A tryptophan on a loop, with a tyrosine on another loop nearby, marks the site considered here on a YdhG-like domain-containing protein. The binder is a 117-residue nanobody. Its structures and all effects on binding come from a prediction model, so they are plausible estimates and not measurements.

Target sequence, possibly one domain of the protein: MAATPISVDAYLAEQPEATRAVLQRIRETIHRVLPETGEKISYAIPAVTLDGRAFMSFAGWKAHVSVYPVPEGDEAFDRAVEPYRSGRGTLKFPLGEPIPYDLIAQAAVRLAERERDR

Starting nanobody: QVQLAESGGGLVQPGGSLRLSCSASGGTDDILLMGWYRQAPGKQRELVASIFMEDAEKTNYADSVKGRFTISRDNVEKRVYLEMNNLKPEDTAVYYCNAPVQFRDYWGQGTQVTVSS

Structure prediction before any mutation:
């Protein structure tokens, strides 16, 4: 029986090995490019924060990982994320394919800029 | 904008059962999870159960309802269900469907559940 995780570490510990490795690298990539960010659990999944306010989340599923939400970008960025877009606000990355960590980092930077401009 | 509609509430005797249903419409593609909260008179709204739309086995329950309530969902139709068994007077509350989208909660209008002899 699953409970809401108390931390991002607890969430990751519950994930299958391959999924955990990808999510851990996503987590590390975001904090590396945005060293001022924190993290918490929001709606039962990991969220990245600025001054305690969640602006991006990521999660593992059976066959993919997801990132939320999808930021607006320039034409090149928008084209780059389009193959991964699901609905308006989700990027899905199949676990059986290379994960585009640099693209995820670009998304994180754009979402952080949006959050700071609020 | 997501809209949520609940049904299935009513009056039952202790030990009885009810099945709540909630359907989501409007911008539903980005619903991460759906769930049920309840609010009894004079009390704060509390989580009853939630379920991830991507994985029906990823559920969460309040301790007070574990073993008696079961949440399930239909990810194609964006519906969530709450099977409530062995109902007790303390389950009396307005039950609200919930769906967060992009860190914002959306709520239904609520459906009354009353457990009384």
């Amino acid at each position: 029986m699953a409970a809401t995780p108390i931390s991002v570490d607890a969430y990751l510990a519950e994930q299958p090995e391959a999924t955990r490795a990808v999510l851990q690298r996503i987590r590390e990539t975001i904090h590396r490019v945005l060293p001022e960010t924190g993290e918490k659990i929001s709606y039962a999944i990991p969220a990245v924060t600025l001054d305690g306010r969640a602006f991006m989340s990521f999660a593992g599923w059976k066959a993919h990982v997801s990132v939320y939400p999808v930021p607006e970008g320039d034409e090149a960025f928008d084209r780059a994320v389009e193959p991964y877009r699901s609905g308006r606000g989700t990027l899905k990355f199949p676990l059986g394919e290379p994960i585009p960590y640099d693209l995820i980092a670009q998304a994180a930077v754009r979402l952080a800029e949006r959050e700071r401009d609020r | 904008q997501v809209q949520l509609a609940e049904s299935g509430g009513g009056l039952v005797q202790p030990g009885g059962s009810l099945r709540l249903s909630c359907s989501a419409s409007g911008g539903t593609d980005d619903i991460l999870l759906m769930g049920w909260y309840r609010q009894a008179p004079g009390k704060q709204r509390e989580l009853v159960a939630s379920i991830f739309m991507e994985d029906a086995e990823k559920t969460n329950y309040a301790d007070s309802v574990k073993g008696r309530f079961t949440i399930s969902r239909d990810n194609v139709e964006k519906r969530v269900y709450l099977e409530m068994n062995n109902l007790k007077p303390e389950d009396t509350a307005v039950y609200y469907c919930n769906a967060p989208v992009q860190f914002r909660d959306y709520w239904g209008q609520g459906t009354q559940v009353t457990v009384s002899s």

Residues are numbered sequentially along each chain, without an antibody numbering scheme. CDR1, CDR2 and CDR3 are the nanobody's binding loops. Each design is made from, and compared with, the best so far, called the reference.

## Design 1: Arg104

The swap p.Arg104Gly removes a CDR3 side chain that only grazes target Tyr43. It is predicted to be very harmful, and the model finds no reliable way to dock the variant. So faint a contact cannot explain this, but glycine may loosen the loop that presents binder Phe103 and Asp105.

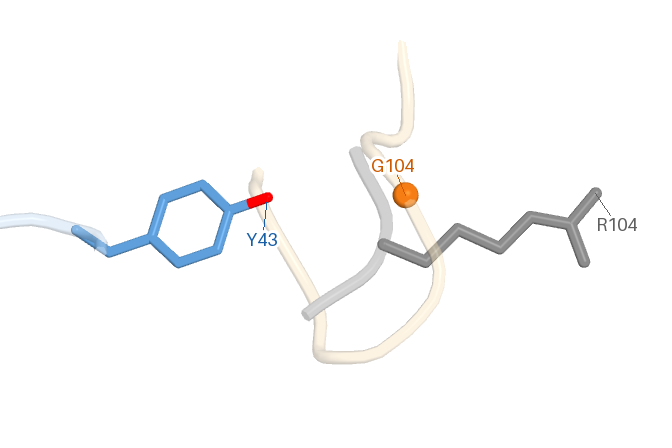
The p.Arg104Gly variant is laid onto the reference pose near target Tyr43, with the old side chain gray, the new one orange and target residues blue. In every panel, a dashed line is a polar contact in that particular model; some don't hold up in repeat predictions, and the text doesn't count them.

## Design 2: Thr59

In CDR2, p.Thr59Trp enlarges a residue that brushes target Ala2. The swap is predicted to be harmless, with no real gain either. Tryptophan makes the same marginal contact, suggesting that its ring finds nothing to fill. The reference keeps threonine.

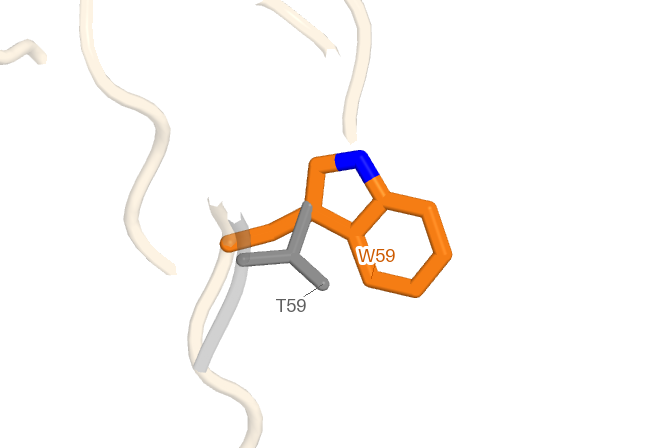
Close-up of p.Thr59Trp, with no target residue near enough to draw.

## Design 3: Asp105

Binder Asp105, in CDR3, lies against target Tyr43 and hydrogen-bonds to it. Replacing it, p.Asp105Gly, is predicted to be harmful. Glycine hardly reaches the tyrosine, and the lost bond and packing probably account for the decline.

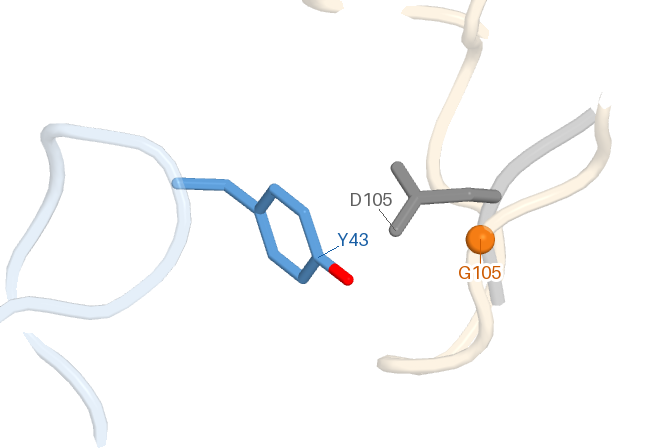
Close-up of p.Asp105Gly beside target Tyr43.

## Design 4: Phe52 and Glu54

Two CDR2 residues shrink in p.Phe52Ser + p.Glu54Thr. The phenylalanine covers target Ala44, Ile45 and Trp61, while the glutamate touches Trp61 and forms a salt bridge with target Lys92. The pair is predicted to be severely harmful, leaving no credible pose. Giving up both a hydrophobic patch and a charge pair is a plausible cause, though their shares cannot be separated.

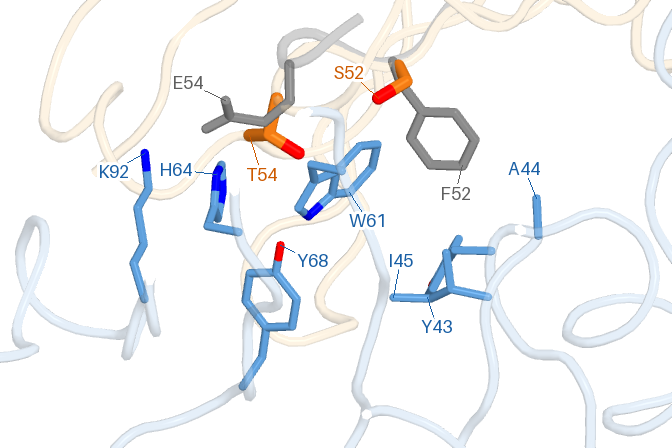
The p.Phe52Ser + p.Glu54Thr variant is laid onto the reference pose, with target residues including Ala44, Ile45, Trp61 and Lys92.

## Design 5: Glu57

The swap p.Glu57Gly alters a CDR2 residue with no consistent target contact. It is predicted to be helpful, and this design becomes the reference. Glycine makes no steady contact either, but binder Asp55 now rests on target Lys62 and hydrogen-bonds to its backbone. Glycine allows backbone angles that other residues resist, so it may let the loop settle closer. Removing a negative charge near Asp55 could also contribute.

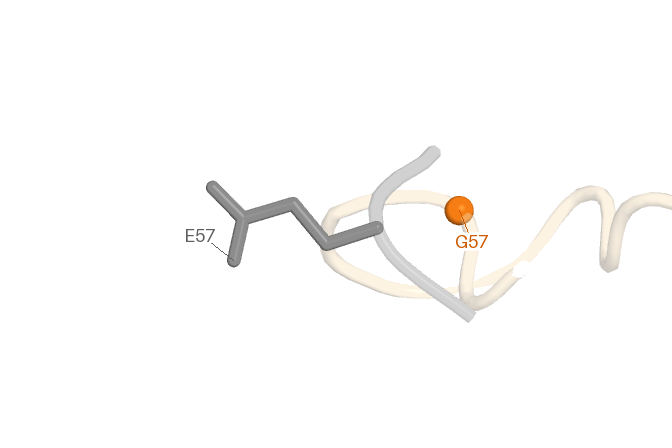
Close-up of p.Glu57Gly, with the old binder laid onto the new pose and no target residue within drawing range.

## Design 6: Pro100

Binder Pro100 sits against target Tyr43 from CDR3. The model predicts p.Pro100Met to be very harmful. Methionine still touches the tyrosine, but the nanobody shifts. Its Phe52 gains target Tyr68, and its Asp55 bonds to target His64 and Ser66. Meanwhile binder Asp30 loses its bonds to the backbone of target Arg88 and Gly89, and binder Leu32 leaves Trp61. Proline's rigid ring probably helps set the orientation of the whole binder.

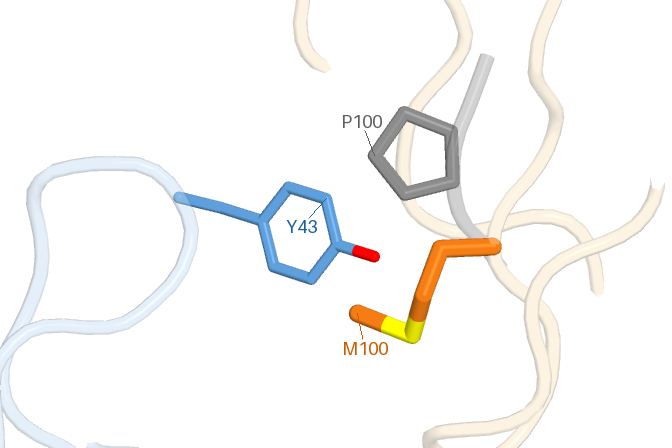
Close-up of p.Pro100Met beside target Tyr43.

## Design 7: Asp55

In CDR2, p.Asp55Leu replaces the aspartate that touches target Trp61 and Lys62 and bonds to the lysine's backbone. The swap is predicted to be highly harmful, and no dependable pose emerges. Leucine has a similar shape, but its side chain cannot accept a hydrogen bond, which is the likely problem.

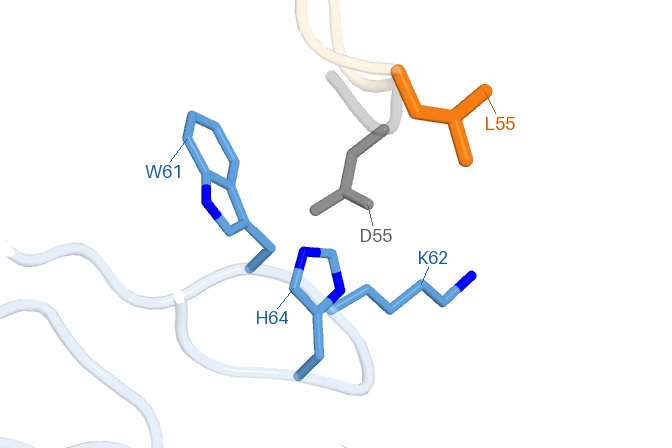
Close-up of p.Asp55Leu with target Trp61, Lys62 and His64.

## Design 8: Lys58 and Pro100

The swaps p.Lys58Ser + p.Pro100Gly change a CDR2 lysine that skims target Glu14 and the CDR3 proline on target Tyr43. Together they are predicted to be very harmful. Serine has no steady contact, and glycine only grazes Tyr43. The backbones of binder Phe103 and Arg104 gain hydrogen bonds to that tyrosine, while binder Asp55 stops packing against target Lys62. A loosened CDR3 would agree with design 6, but the lysine swap may share the blame.

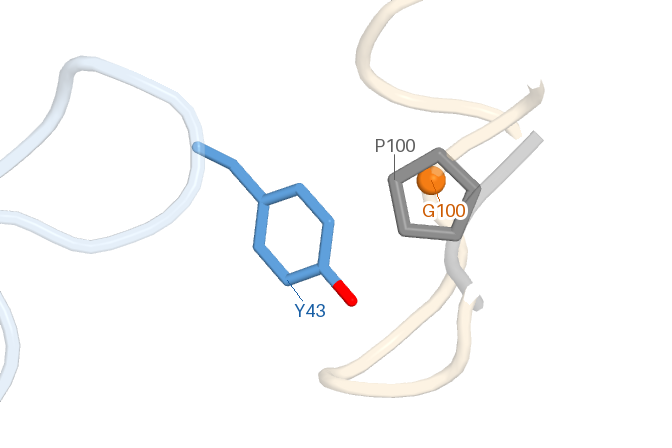
Close-up of p.Pro100Gly beside target Tyr43.

## Design 9: Asp55

With p.Asp55Met, a long, flexible side chain replaces the binder aspartate at target Trp61 and Lys62. The prediction is that this is severely harmful. The model cannot place the nanobody with confidence, so flexibility seems no substitute for the carboxylate.

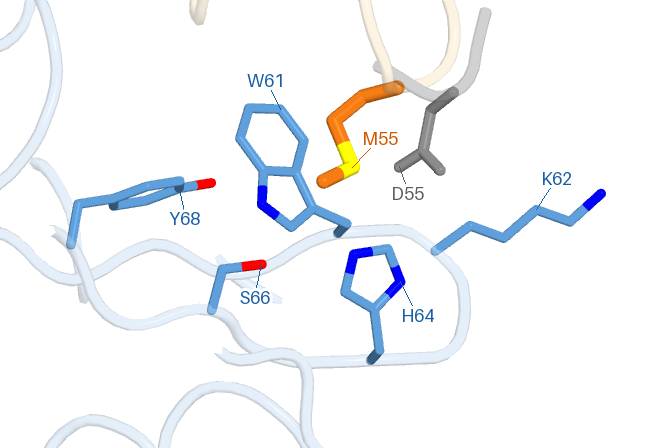
The p.Asp55Met variant is laid onto the reference pose, near target Trp61, Lys62, His64, Ser66 and Tyr68.

## Design 10: Asp55

The swap p.Asp55Val puts a short, branched residue at the same contact with target Trp61 and Lys62. It is predicted to be very harmful. Valine keeps Trp61, which binder Lys58 now also touches, but loses Lys62. Elsewhere, binder Asp30 loses its backbone bond to target Arg88, binder Leu32 leaves Trp61, and binder Phe52 leaves target Ala44. Three differently shaped nonpolar residues fare alike, pointing to a need for polar chemistry here.

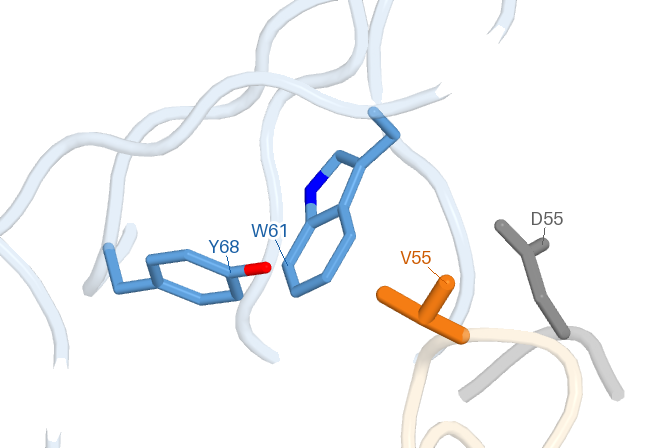
Close-up of p.Asp55Val with target Trp61 and Tyr68, the old binder laid onto the new pose.

## Design 11: Gln102

Binder Gln102, in CDR3, touches only target Pro69. The swap p.Gln102Phe is predicted to be helpful, and the reference now carries it along with Gly57. The ring keeps Pro69 and adds target Tyr68 and Gly89, while binder Asp30 gains a hydrogen bond to target Thr90. Tyrosine, proline and glycine offer a fairly flat surface that probably suits an aromatic face better than a polar amide.

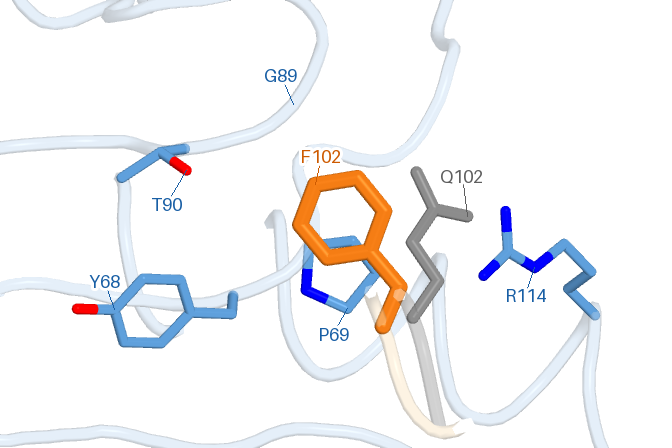
Close-up of p.Gln102Phe with target Tyr68, Pro69, Gly89, Thr90 and Arg114.

## Design 12: Ala56

In CDR2, p.Ala56Gly removes a methyl group that has no lasting contact with the target. The change is predicted to be harmless and essentially neutral. Glycine likewise stays clear, and a second glycine in this loop brings no evident benefit. The reference retains alanine.

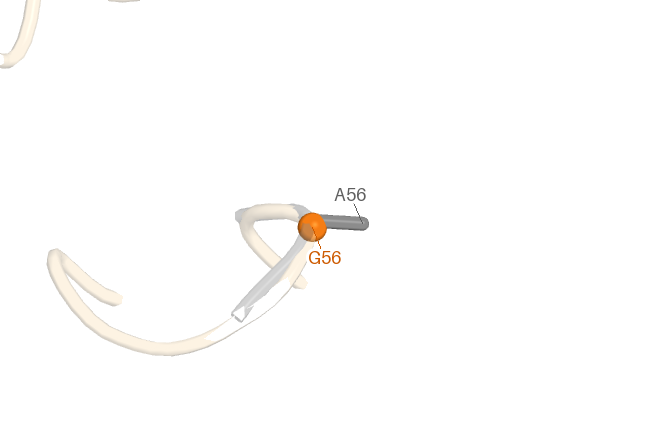
Close-up of p.Ala56Gly, with no target residue close enough to show.

## Design 13: Phe102

The swap p.Phe102Leu trades the CDR3 ring on target Tyr68, Pro69 and Gly89 for an aliphatic branch. The model predicts this to be harmful. Leucine holds Pro69 and Gly89 but misses Tyr68, and binder Phe103 exchanges its contact with target Tyr43 for one with Pro69. Hydrophobicity alone appears insufficient without the ring's reach.

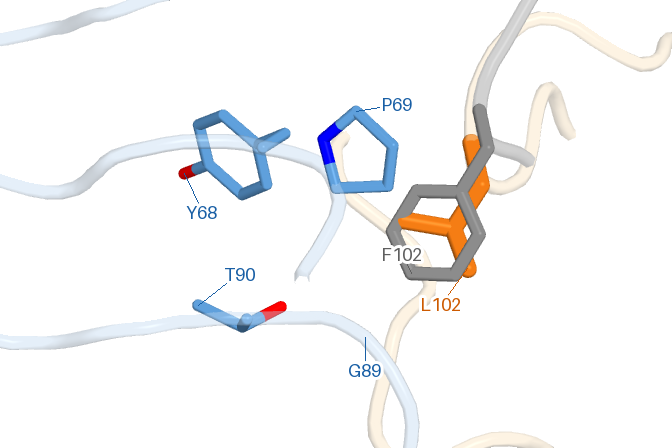
Close-up of p.Phe102Leu with target Tyr68, Pro69, Gly89 and Thr90.

## Design 14: Phe102

Next, p.Phe102Tyr adds a hydroxyl to the binder ring that spans target Tyr68, Pro69 and Gly89. The addition is predicted to be harmful. Tyrosine keeps all three contacts and even bonds to the Gly89 backbone. However, binder Asp30 loses its bond to target Thr90, and binder Phe103 leaves target Tyr43. Accommodating the hydroxyl may cost the neighbors more than the new bond returns.

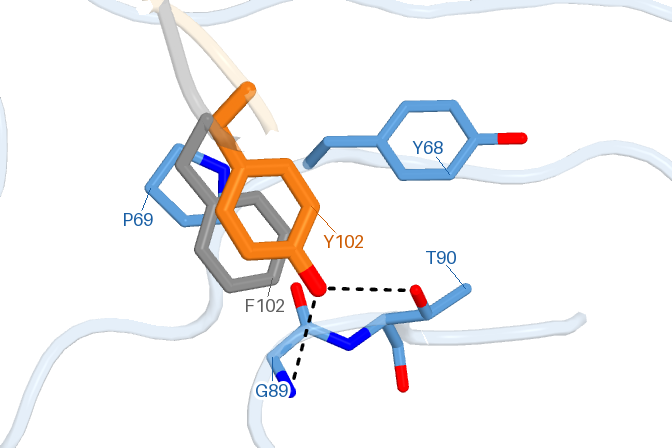
Close-up of p.Phe102Tyr with target Tyr68, Pro69, Gly89 and Thr90.

## Design 15: Glu54 and Phe102

In p.Glu54Ser + p.Phe102Ser, serines replace the CDR2 glutamate at target Trp61 and Lys92 and the CDR3 ring at target Tyr68, Pro69 and Gly89. The combination is predicted to be very harmful, with no trustworthy pose. Serine presumably replaces neither the salt bridge nor the packing. As in design 4, Glu54 changes alongside an aromatic residue, so its own importance remains uncertain.

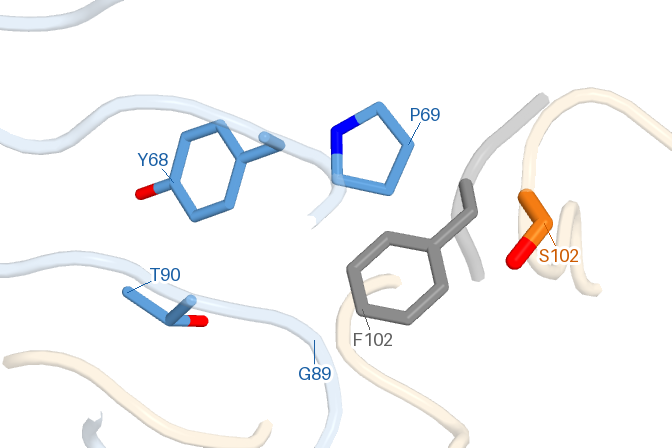
Close-up of p.Phe102Ser with target Tyr68, Pro69, Gly89 and Thr90.

## Design 16: Phe52

The swap p.Phe52Tyr modifies the CDR2 ring lying on target Ala44, Ile45 and Trp61. A harmful effect is predicted. All three contacts persist, and a hydrogen bond to the Ala44 backbone appears, so the contacts do not explain the result. One possibility is that burying the hydroxyl costs more in lost water interactions than the bond repays.

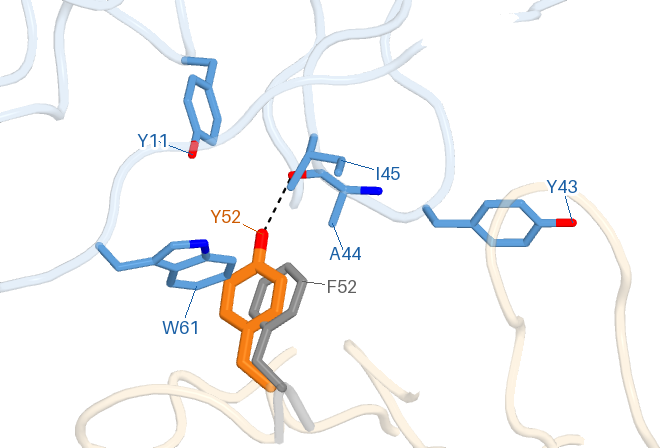
Close-up of p.Phe52Tyr with target Tyr11, Tyr43, Ala44, Ile45 and Trp61.

## Design 17: Asp55

With p.Asp55Glu, the binder acid at target Trp61 and Lys62 grows by one carbon. This is predicted to be harmful, though less so than the nonpolar swaps were against their reference. Glutamate keeps Trp61 and the bond to the Lys62 backbone, but no longer packs against the lysine. The carboxylate seems to matter most, with aspartate's shorter reach giving the better fit.

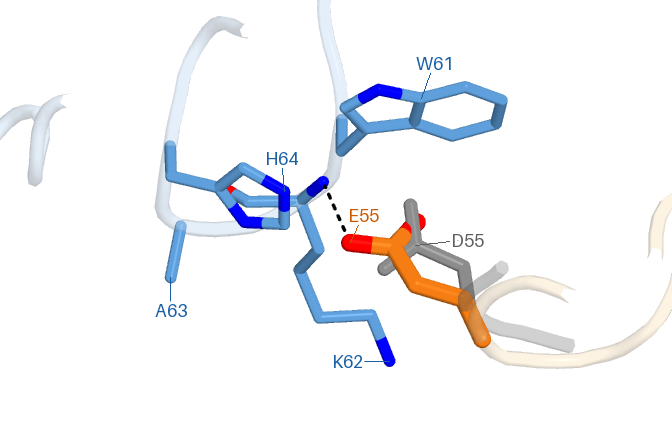
Close-up of p.Asp55Glu with target Trp61, Lys62, Ala63 and His64.

## Design 18: Leu32 and Ala56

The swaps p.Leu32Ile + p.Ala56Gly change a CDR1 leucine touching target Trp61 and Tyr68, and the CDR2 alanine that has no steady contact. The pair is predicted to be helpful and becomes the reference. Isoleucine keeps only Tyr68, Gly56 stays clear of the target, and binder Asp30 gains a bond to the backbone of target Thr90. Since p.Ala56Gly alone is neutral in design 12, isoleucine is the likelier contributor, although the two may cooperate. Its branch close to the backbone may reposition CDR1 in Asp30's favor.

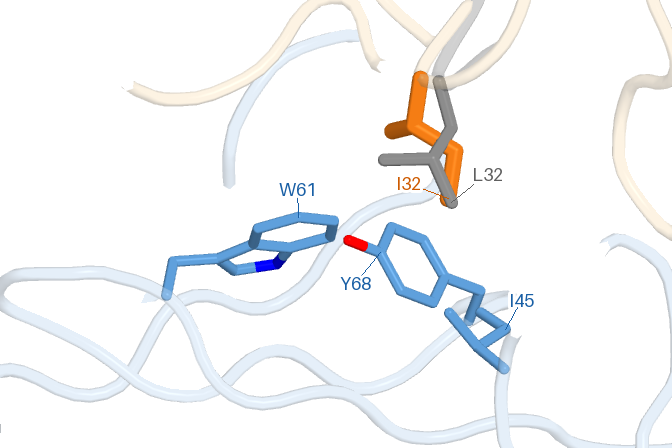
Close-up of p.Leu32Ile with target Ile45, Trp61 and Tyr68.

## The resulting nanobody

The best design carries p.Leu32Ile + p.Ala56Gly + p.Glu57Gly + p.Gln102Phe. It is predicted to be a large improvement on the start, with a confidently modelled interface.

Final sequence: QVQLAESGGGLVQPGGSLRLSCSASGGTDDIILMGWYRQAPGKQRELVASIFMEDGGKTNYADSVKGRFTISRDNVEKRVYLEMNNLKPEDTAVYYCNAPVFFRDYWGQGTQVTVSS

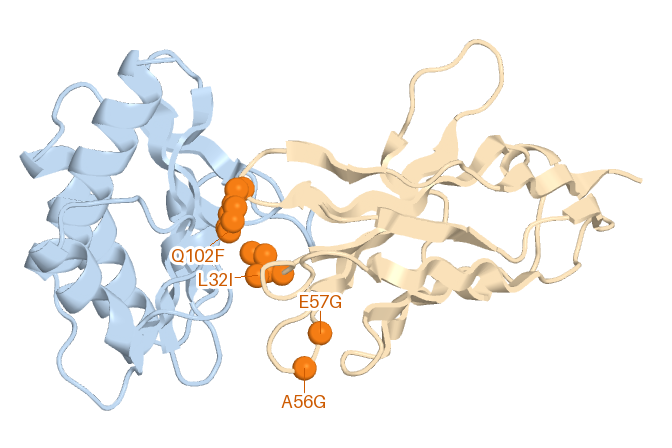
The whole final complex, with the target pale blue, the binder pale orange and the side chains that differ from the start as orange spheres.

## What this target wants

The predictions favor plain aromatic rings on two target patches: binder Phe52 on Ala44, Ile45 and Trp61, and binder Phe102 on Tyr68, Pro69 and Gly89. Binder Phe103, never varied, covers a third formed by target Ala47 and Ala54 through Ser57. Target Tyr43 is met by binder Leu33, a rigid Pro100 and a hydrogen-bonding Asp105, while binder Ile32 rests on target Tyr68.

Around these patches, the model favors well-placed acids. Binder Asp55 suits the backbone of target Lys62 better than any replacement tried. Binder Asp30 bonds along the target loop from Arg88 to Thr90, and binder Glu54 pairs with target Lys92. Binder Lys58 adds a salt bridge to target Glu14, and framework Asn60 a hydrogen bond to target Thr4. None of these last four is tested alone.

The predictions disfavor nonpolar or longer residues at binder position 55, tyrosine at 52 or 102, leucine at 102, and replacing Pro100. Glycine is favored at 57 and tolerated at 56, but disfavored at 104 and 105. An extra hydrogen bond is not a reliable sign of better predicted binding here, so each swap should also be judged by what happens to the contacts around it.